# A minibinder at the C-terminal strand of a Toprim domain-containing protein

A tyrosine in a loop near the C terminus marked the centre of the site on the target, a Toprim domain-containing protein. A strand followed it along the chain, and helices lay nearby. All structures and binding effects described here were computed rather than measured.

Target sequence: MNILQQNIEFNKFLFDFINQLNSEYINGAIILVEGKKDTNALVSLGFIGKTIEYCNNNNLSKIELKTQVYDKIIILFDYDAEGRRLTRKVLLRLNKTSIIELKYRRNLSFMSNNSIKRIEELSNFNPYIVLTENFI

Starting minibinder of 76 residues: RSYSIYIRDPGRMINAYIDSGITEEELDELFDEILEKIRKLGNEELLKEAEEEFKELKEKFLEKKKEFDVQVKSNQ

Modelled complex:
Amino acid sequence: MNILQQNIEFNKFLFDFINQLNSEYINGAIILVEGKKDTNALVSLGFIGKTIEYCNNNNLSKIELKTQVYDKIIILFDYDAEGRRLTRKVLLRLNKTSIIELKYRRNLSFMSNNSIKRIEELSNFNPYIVLTENFI
Amino acid sequence: RSYSIYIRDPGRMINAYIDSGITEEELDELFDEILEKIRKLGNEELLKEAEEEFKELKEKFLEKKKEFDVQVKSNQ
């Protein structure tokens, strides 16, 4: 599969990914990201919900208070060392009292072929523009 | 081999860009990156079609952004 076709498959995935995140929000989930640029990237892809931005809260007690009114926490921290550390930190603190969903983070990493390091990079893609290769 | 391009729900796309705060310059960079990929395919007809589509989309984006910016100022 060439690089152009891999980008086409990733854009198709992103369209469904955002629709799934919107459904999760409507059904009582909240997305936890590192900062405002991550929120803006999700919105640029068509996300209609709210996020909680770790940078604005910067302690786990505030995060716990803000998340306790939601049925599920979806973690979308960056894939660098700090993002992995924050993911573990939130999981260890909140896993006993909250449903924590990591599948969206895992699926995004897998479908991007590990090429995405920061969630804010998602703004570089457009799931609404479809370029496909046709065979006769 | 042939390639095709189409825009899935352009209204939703434009609204997402406005709501995210994307600038005209950022939108230009995004479209230019896609056009460069198409240019490497060597298909002049597809490239011309994509350029026309992106020009139309950008015009609609700028119209919507002007409406949004006026509303924000009037609410301040």

That tyrosine, target Tyr128, touched binder Arg8, Arg12 and Met13. The binder's first strand paired with the target strand, with Ser2, Ser4 and Tyr6 making backbone hydrogen bonds to target Asn134, Thr132 and Val130, respectively. Its first helix rested against target Val43 and Ser44. Each mutant was made from, and compared with, the best design so far, called the incumbent. All changes were in the binder.

## The paired strands and their neighbours

With I5H and D9M in the mutant, the incumbent was predicted to remain the better binder. Binder Ile5 had packed against target Ile129, while Asp9, in the following loop, only grazed target Tyr128. The mutant could not be placed reliably. A polar histidine may have suited the aliphatic contact poorly, but the two changes were not separated.

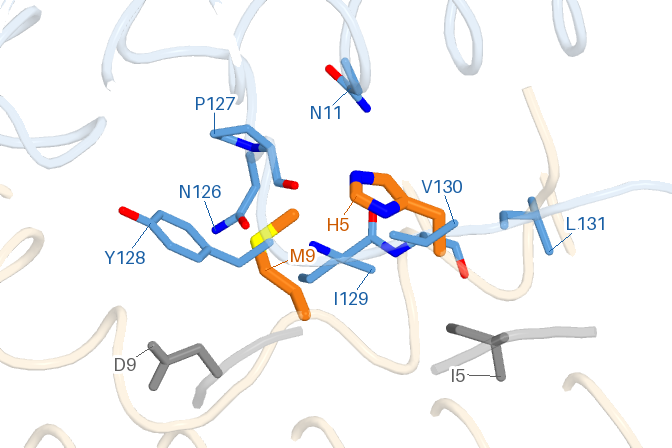
I5H and D9M laid onto the earlier design's pose, with old side chains in gray, new ones in orange and target residues, including Tyr128 and Ile129, in blue. These views use one predicted model apiece and draw its polar contacts as dashes; some don't hold up in repeat predictions, and the text doesn't count them.

When R8V was introduced, the predicted complex was weaker. From the loop after the strand, binder Arg8 had lain against target Phe15, Tyr128 and Val130 and shared a backbone hydrogen bond with Tyr128. No dependable pose emerged for the mutant, although a short, branched valine seemed unlikely to cover as much surface as arginine.

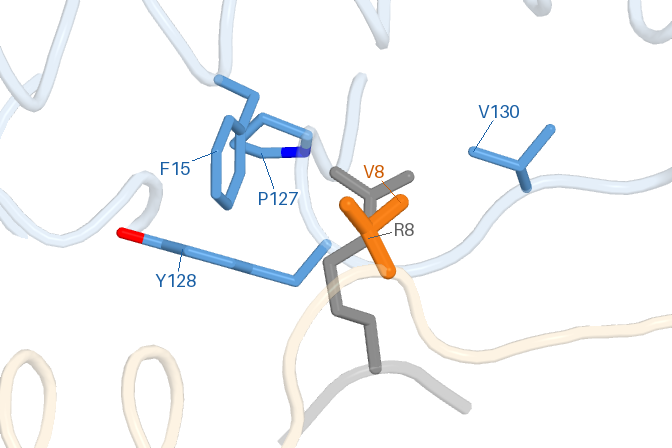
R8V beside target Phe15, Pro127, Tyr128 and Val130.

The Y6A and L46F mutant was expected to bind the target worse. Binder Tyr6 had both paired with and packed against target Val130, and Leu46 in the third helix had touched target Leu131. The new arrangement was uncertain. Removing the tyrosine ring could have cost packing, or phenylalanine could have crowded the space that leucine filled.

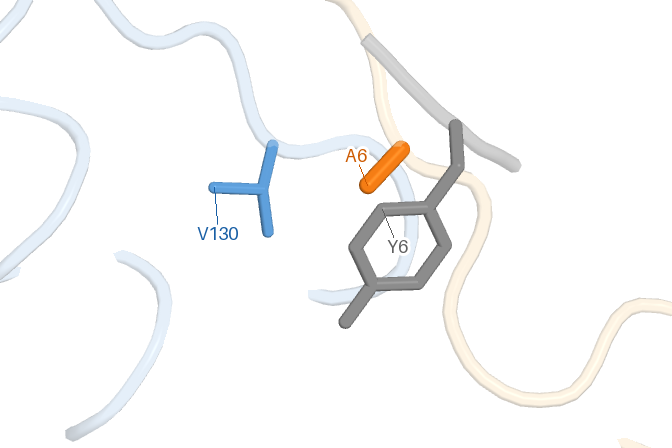
Y6A beside target Val130.

Against a mutant carrying Y3F and L46V, the incumbent kept its lead in predicted binding. Binder Tyr3 on the strand had contacted target Leu131 and Glu133, and binder Leu46 had met the same leucine. The changes removed a hydroxyl and shortened an aliphatic side chain around that spot, but without a trustworthy pose neither could be singled out.

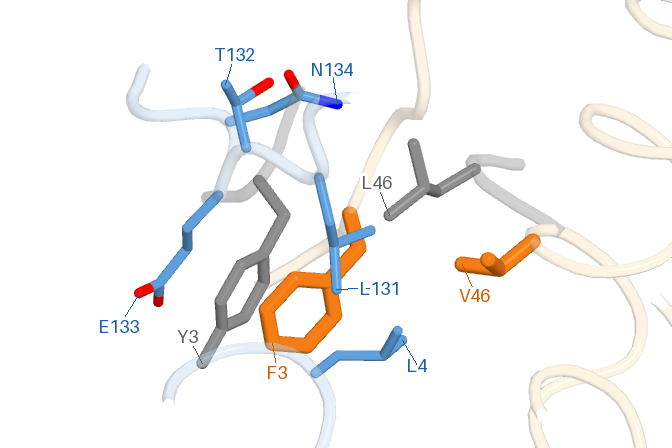
Y3F and L46V near target Leu4, Leu131 and Glu133.

Introducing I5T and F54L weakened the modelled complex. Binder Ile5 on the strand and Phe54 in the third helix had converged on target Ile129. The mutant's contacts were unresolved, but both replacements were smaller and threonine was also more polar, so together they may have thinned the hydrophobic cover over that isoleucine.

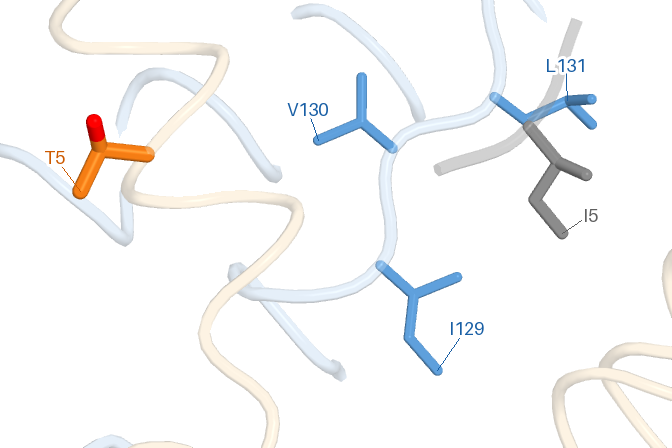
I5T laid onto the earlier design's pose, with target Ile129, Val130 and Leu131.

## The helices facing target Ser44 and Asn126

The S20A and L30Q mutant was predicted to bind the target better. In the binder's first helix, Ala20 kept the serine's packing against target Val43 and Ser44. In the second, Leu30 had only skimmed target Ser123, Asn124 and Asn126, whereas Gln30 hydrogen-bonded to Asn126. Binder Arg8 also gained a hydrogen bond to the backbone of target Pro127, and binder Ile22 settled against target Ser44. An amide plausibly suited the polar patch better than leucine, though neither change was tested alone. Both were carried forward.

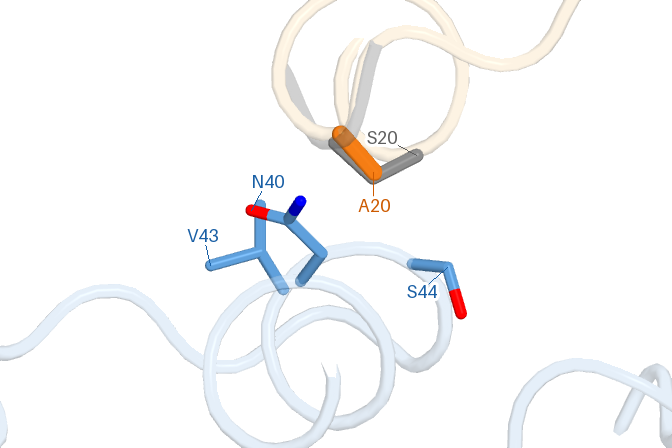
S20A beside target Asn40, Val43 and Ser44.

With A16L and Y17Q in the mutant, the incumbent was by far the better predicted binder. In the first helix, Ala16 had sat in faint contact with target Val43, Ser44, Gly46 and Tyr128. Binder Tyr17 had leaned on target Ser44 and hydrogen-bonded to Asn126. The mutant had no reliable placement. Leucine may have been too large for position 16, but the glutamine's share was unknown.

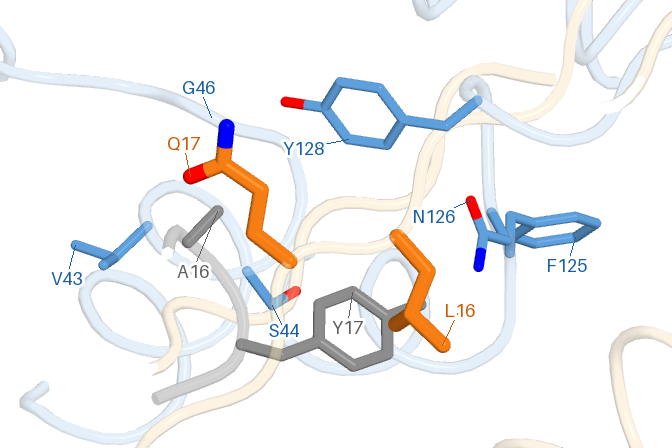
A16L and Y17Q laid onto the earlier design's pose, near target Ser44, Gly46 and Asn126.

## The two ends of the binder strand

When R1H and F54V were introduced, the computed complex was weaker. In the incumbent, binder Arg1 formed a salt bridge with target Glu133, and binder Phe54 covered target Ile129. The new contacts could not be established. A mostly neutral histidine would pair less well with glutamate, and valine would offer less surface than phenylalanine, so either might have contributed.

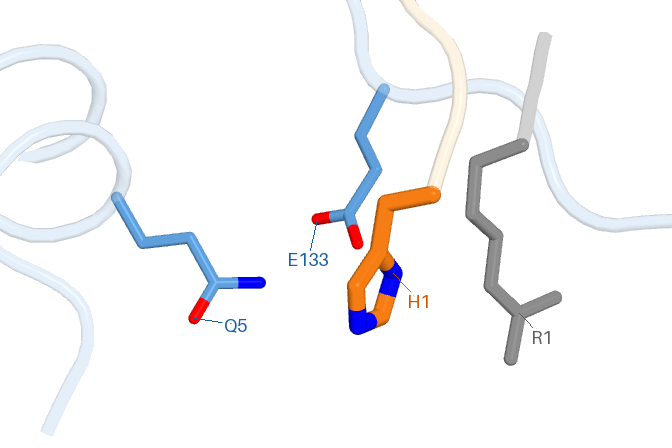
R1H near target Gln5 and Glu133.

The R8N and F31L mutant was predicted to bind far worse. Binder Arg8 had spanned target Phe15, Tyr128 and Val130 while bonding to the backbones of Pro127 and Tyr128. Binder Phe31, in the second helix, had only brushed target Asn126 and Ile129. No convincing pose was found. A short, polar asparagine probably fitted the largely nonpolar patch poorly, although F31L might also have disturbed the binder's own packing.

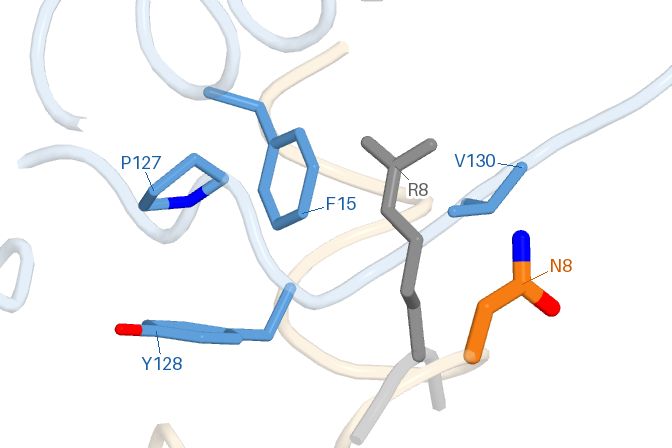
R8N laid onto the earlier design's pose, with target Phe15, Pro127, Tyr128 and Val130.

Set against R1Y and R8F, the incumbent was expected to be the better binder. Binder Tyr1 exchanged the salt bridge to target Glu133 for packing against Phe135. Binder Phe8 retained target Phe15 and Tyr128, including the backbone bond to the latter, but lost Val130 and the bond to Pro127. Elsewhere, binder Ala20 reached target Asn40, and binder Ser4 lost a hydrogen bond to target Thr132. The aromatic rings together apparently did not make up for what the arginines had provided.

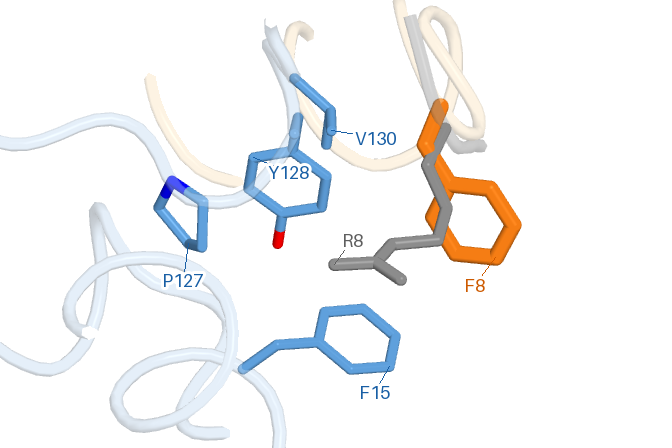
R8F beside target Phe15, Pro127, Tyr128 and Val130.

## The helical face from target Val43 to Ser123

When D19I and I34V were introduced, predicted binding was about the same. Binder Asp19 in the first helix had grazed target Val43, and Ile19 made no lasting contact. Val34 in the second helix touched target Ile129 only lightly, as Ile34 had. Binder Arg8 lost its bond to target Pro127 without evident cost. The marginal contacts were consistent with the neutral result, and neither change was kept.

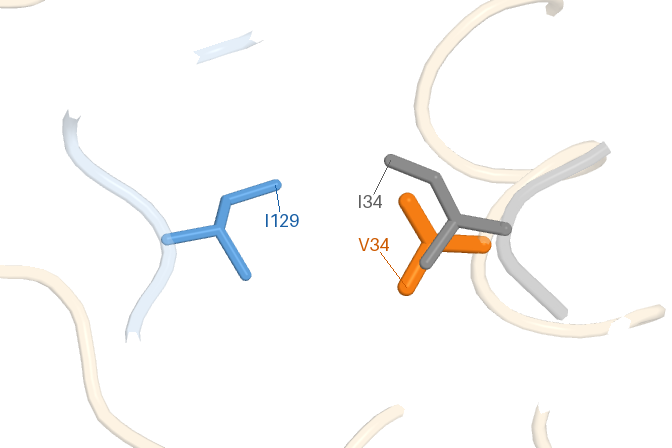
I34V beside target Ile129.

The D19R mutant was predicted to bind the target better. Where aspartate had scarcely reached target Val43, binder Arg19 packed against it and hydrogen-bonded to the backbone of target Phe47. Arginine's length and hydrogen-bond donors, which both aspartate and isoleucine lacked, probably accounted for the gain. This mutant became the incumbent.

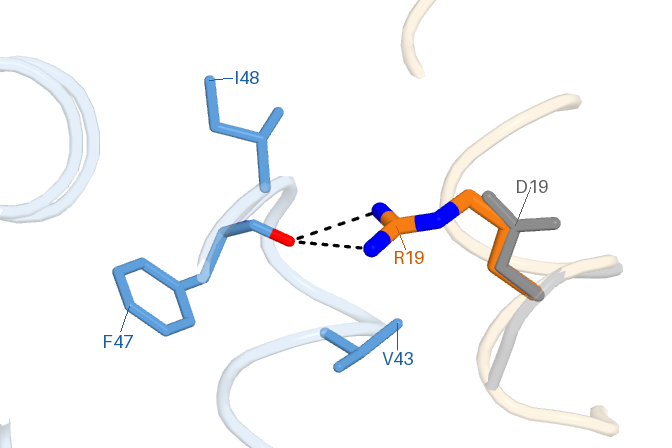
D19R beside target Val43, Phe47 and Ile48.

With M13K in the mutant, the incumbent was computed to be much the better binder. Met13 in the binder's first helix had nestled against target Asn126 and Tyr128, and the lysine mutant could not be positioned with confidence. Because the two side chains are of similar length, the likely penalty was placing a charge where an uncharged group had packed.

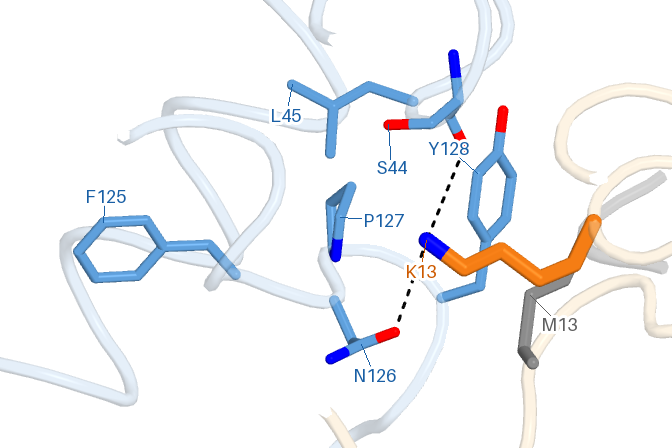
M13K near target Ser44, Leu45, Asn126 and Tyr128.

Introducing Y17A and E26K tightened the predicted complex. Binder Ala17 gave up the tyrosine's contacts with target Ser44 and Asn126. In the second helix, Glu26 had lacked a steady partner, whereas Lys26 packed against target Ser123 and hydrogen-bonded to Asn124. Binder Gln30 added a bond to the backbone of target Ser123, while binder Ser4 lost a hydrogen bond to target Thr132 and binder Leu46 left target Leu131. The new polar contacts may have outweighed the losses, but neither change was isolated. Both were carried forward.

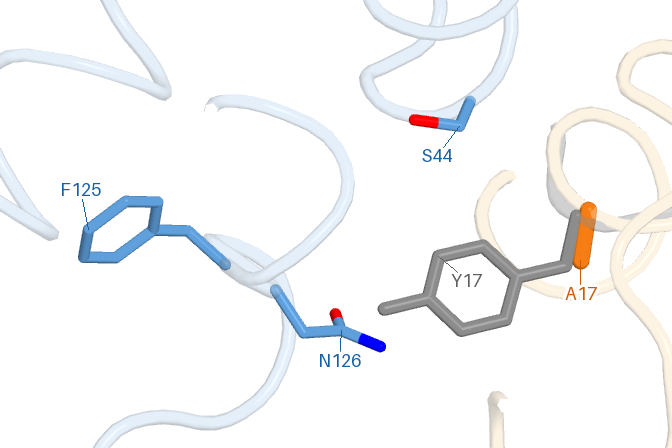
Y17A beside target Ser44, Phe125 and Asn126.

## Strand, loop and helix contacts across the site

The Y3V and A16Q mutant was expected to bind far worse. Binder Tyr3 had by now been touching target Leu4 and Glu133, and Val3 kept only Leu4. Binder Gln16 met target Gly46 in place of Ser44. Binder Ser4 regained its bond to target Thr132, and binder Ile5 reached target Leu131. These contacts did not explain so large a decline, although both mutants that enlarged Ala16 fared badly, suggesting limited room there.

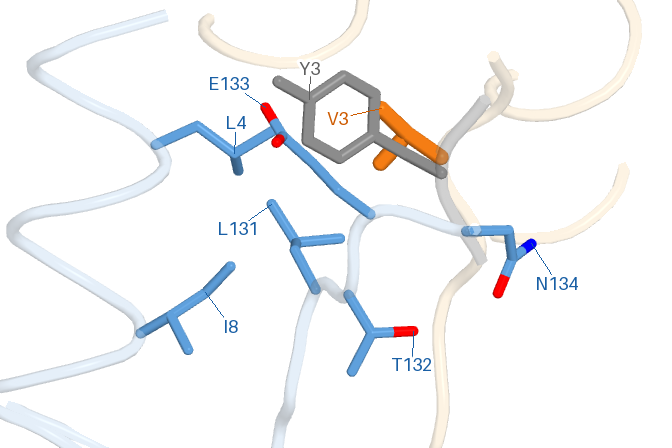
Y3V near target Leu4, Leu131 and Glu133.

When R8V was repeated on this background, the incumbent remained the better predicted binder. Binder Val8 kept the backbone bond to target Tyr128 and the packing against Phe15 and Val130, but no longer packed against Tyr128. This suggested that backbone pairing needed support from a side chain long enough to span the patch.

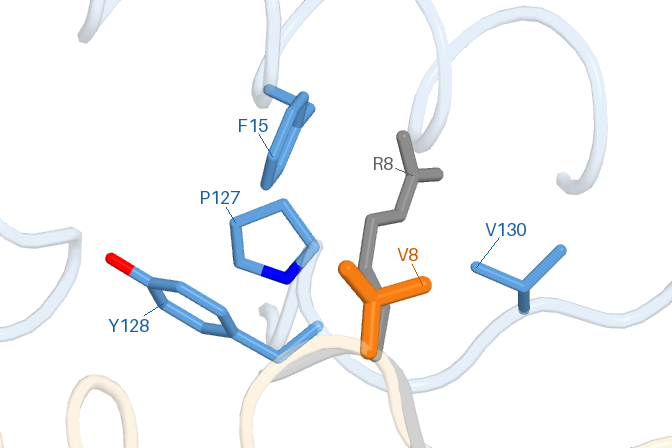
R8V with target Phe15, Pro127, Tyr128 and Val130.

With I7R and K26R introduced, the modelled complex was far weaker, and the binder adopted a different pose. Binder Ile7 on the strand had packed against target Ile129, whereas Arg7 lay against target Phe15 and Asn19. Binder position 26 left target Ser123 and Asn124 to touch Val43 and bond to the backbone of Gly49. A charge in the hydrophobic cluster may have displaced the binder, although K26R could not be excluded.

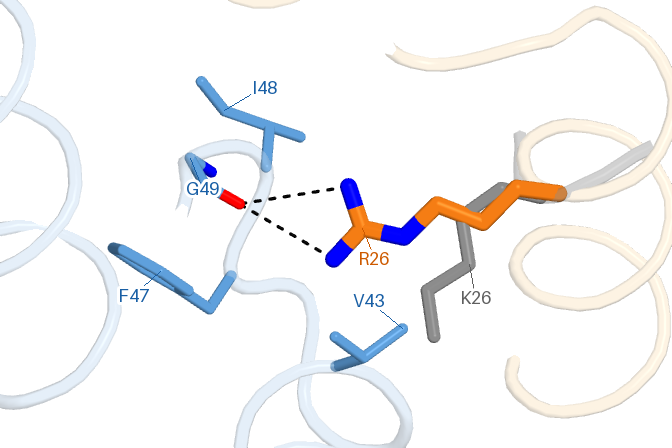
K26R with the old binder laid onto the new pose, near target Val43, Phe47 and Gly49.

## The whole interface

The best design was the mutant that added Y17A and E26K to S20A, L30Q and D19R. It was predicted to bind far better than the starting design, and its interface was modelled with confidence.

Final sequence: RSYSIYIRDPGRMINAAIRAGITEEKLDEQFDEILEKIRKLGNEELLKEAEEEFKELKEKFLEKKKEFDVQVKSNQ

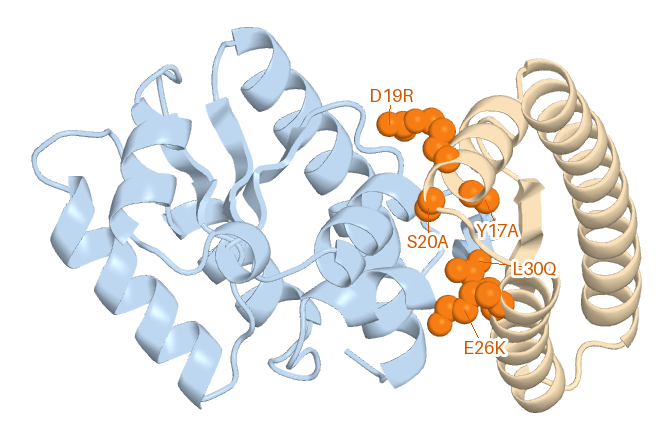
The whole final complex, with the target in pale blue, the binder in pale orange and side chains that differ from the start as orange spheres.

The predictions favored a binder that paired its backbone at positions 2, 4, 6 and 8 with target Asn134, Thr132, Val130 and Tyr128. They favored hydrophobic side chains around target Ile129, supplied by binder Ile5, Ile7, Phe31, Ile34 and Phe54. Around target Tyr128, they preferred a long arginine at binder position 8 and an uncharged methionine at 13, alongside the untested Arg12. Binder Arg1, Tyr3 and Tyr6 also appeared worth retaining, though each was altered only together with another residue.

The predicted gains came from the helices. There the favored design had long hydrogen-bond donors, with binder Arg19 reaching the backbone of target Phe47 and binder Lys26 and Gln30 engaging target Ser123, Asn124 and Asn126, together with small alanines at binder positions 16, 17 and 20. The predictions argued directly against valine at binder position 8 and lysine at 13. Less certainly, because the changes came in pairs, they argued against enlarging binder Ala16 and against making the side chains at binder positions 5, 7 and 54 smaller, polar or charged.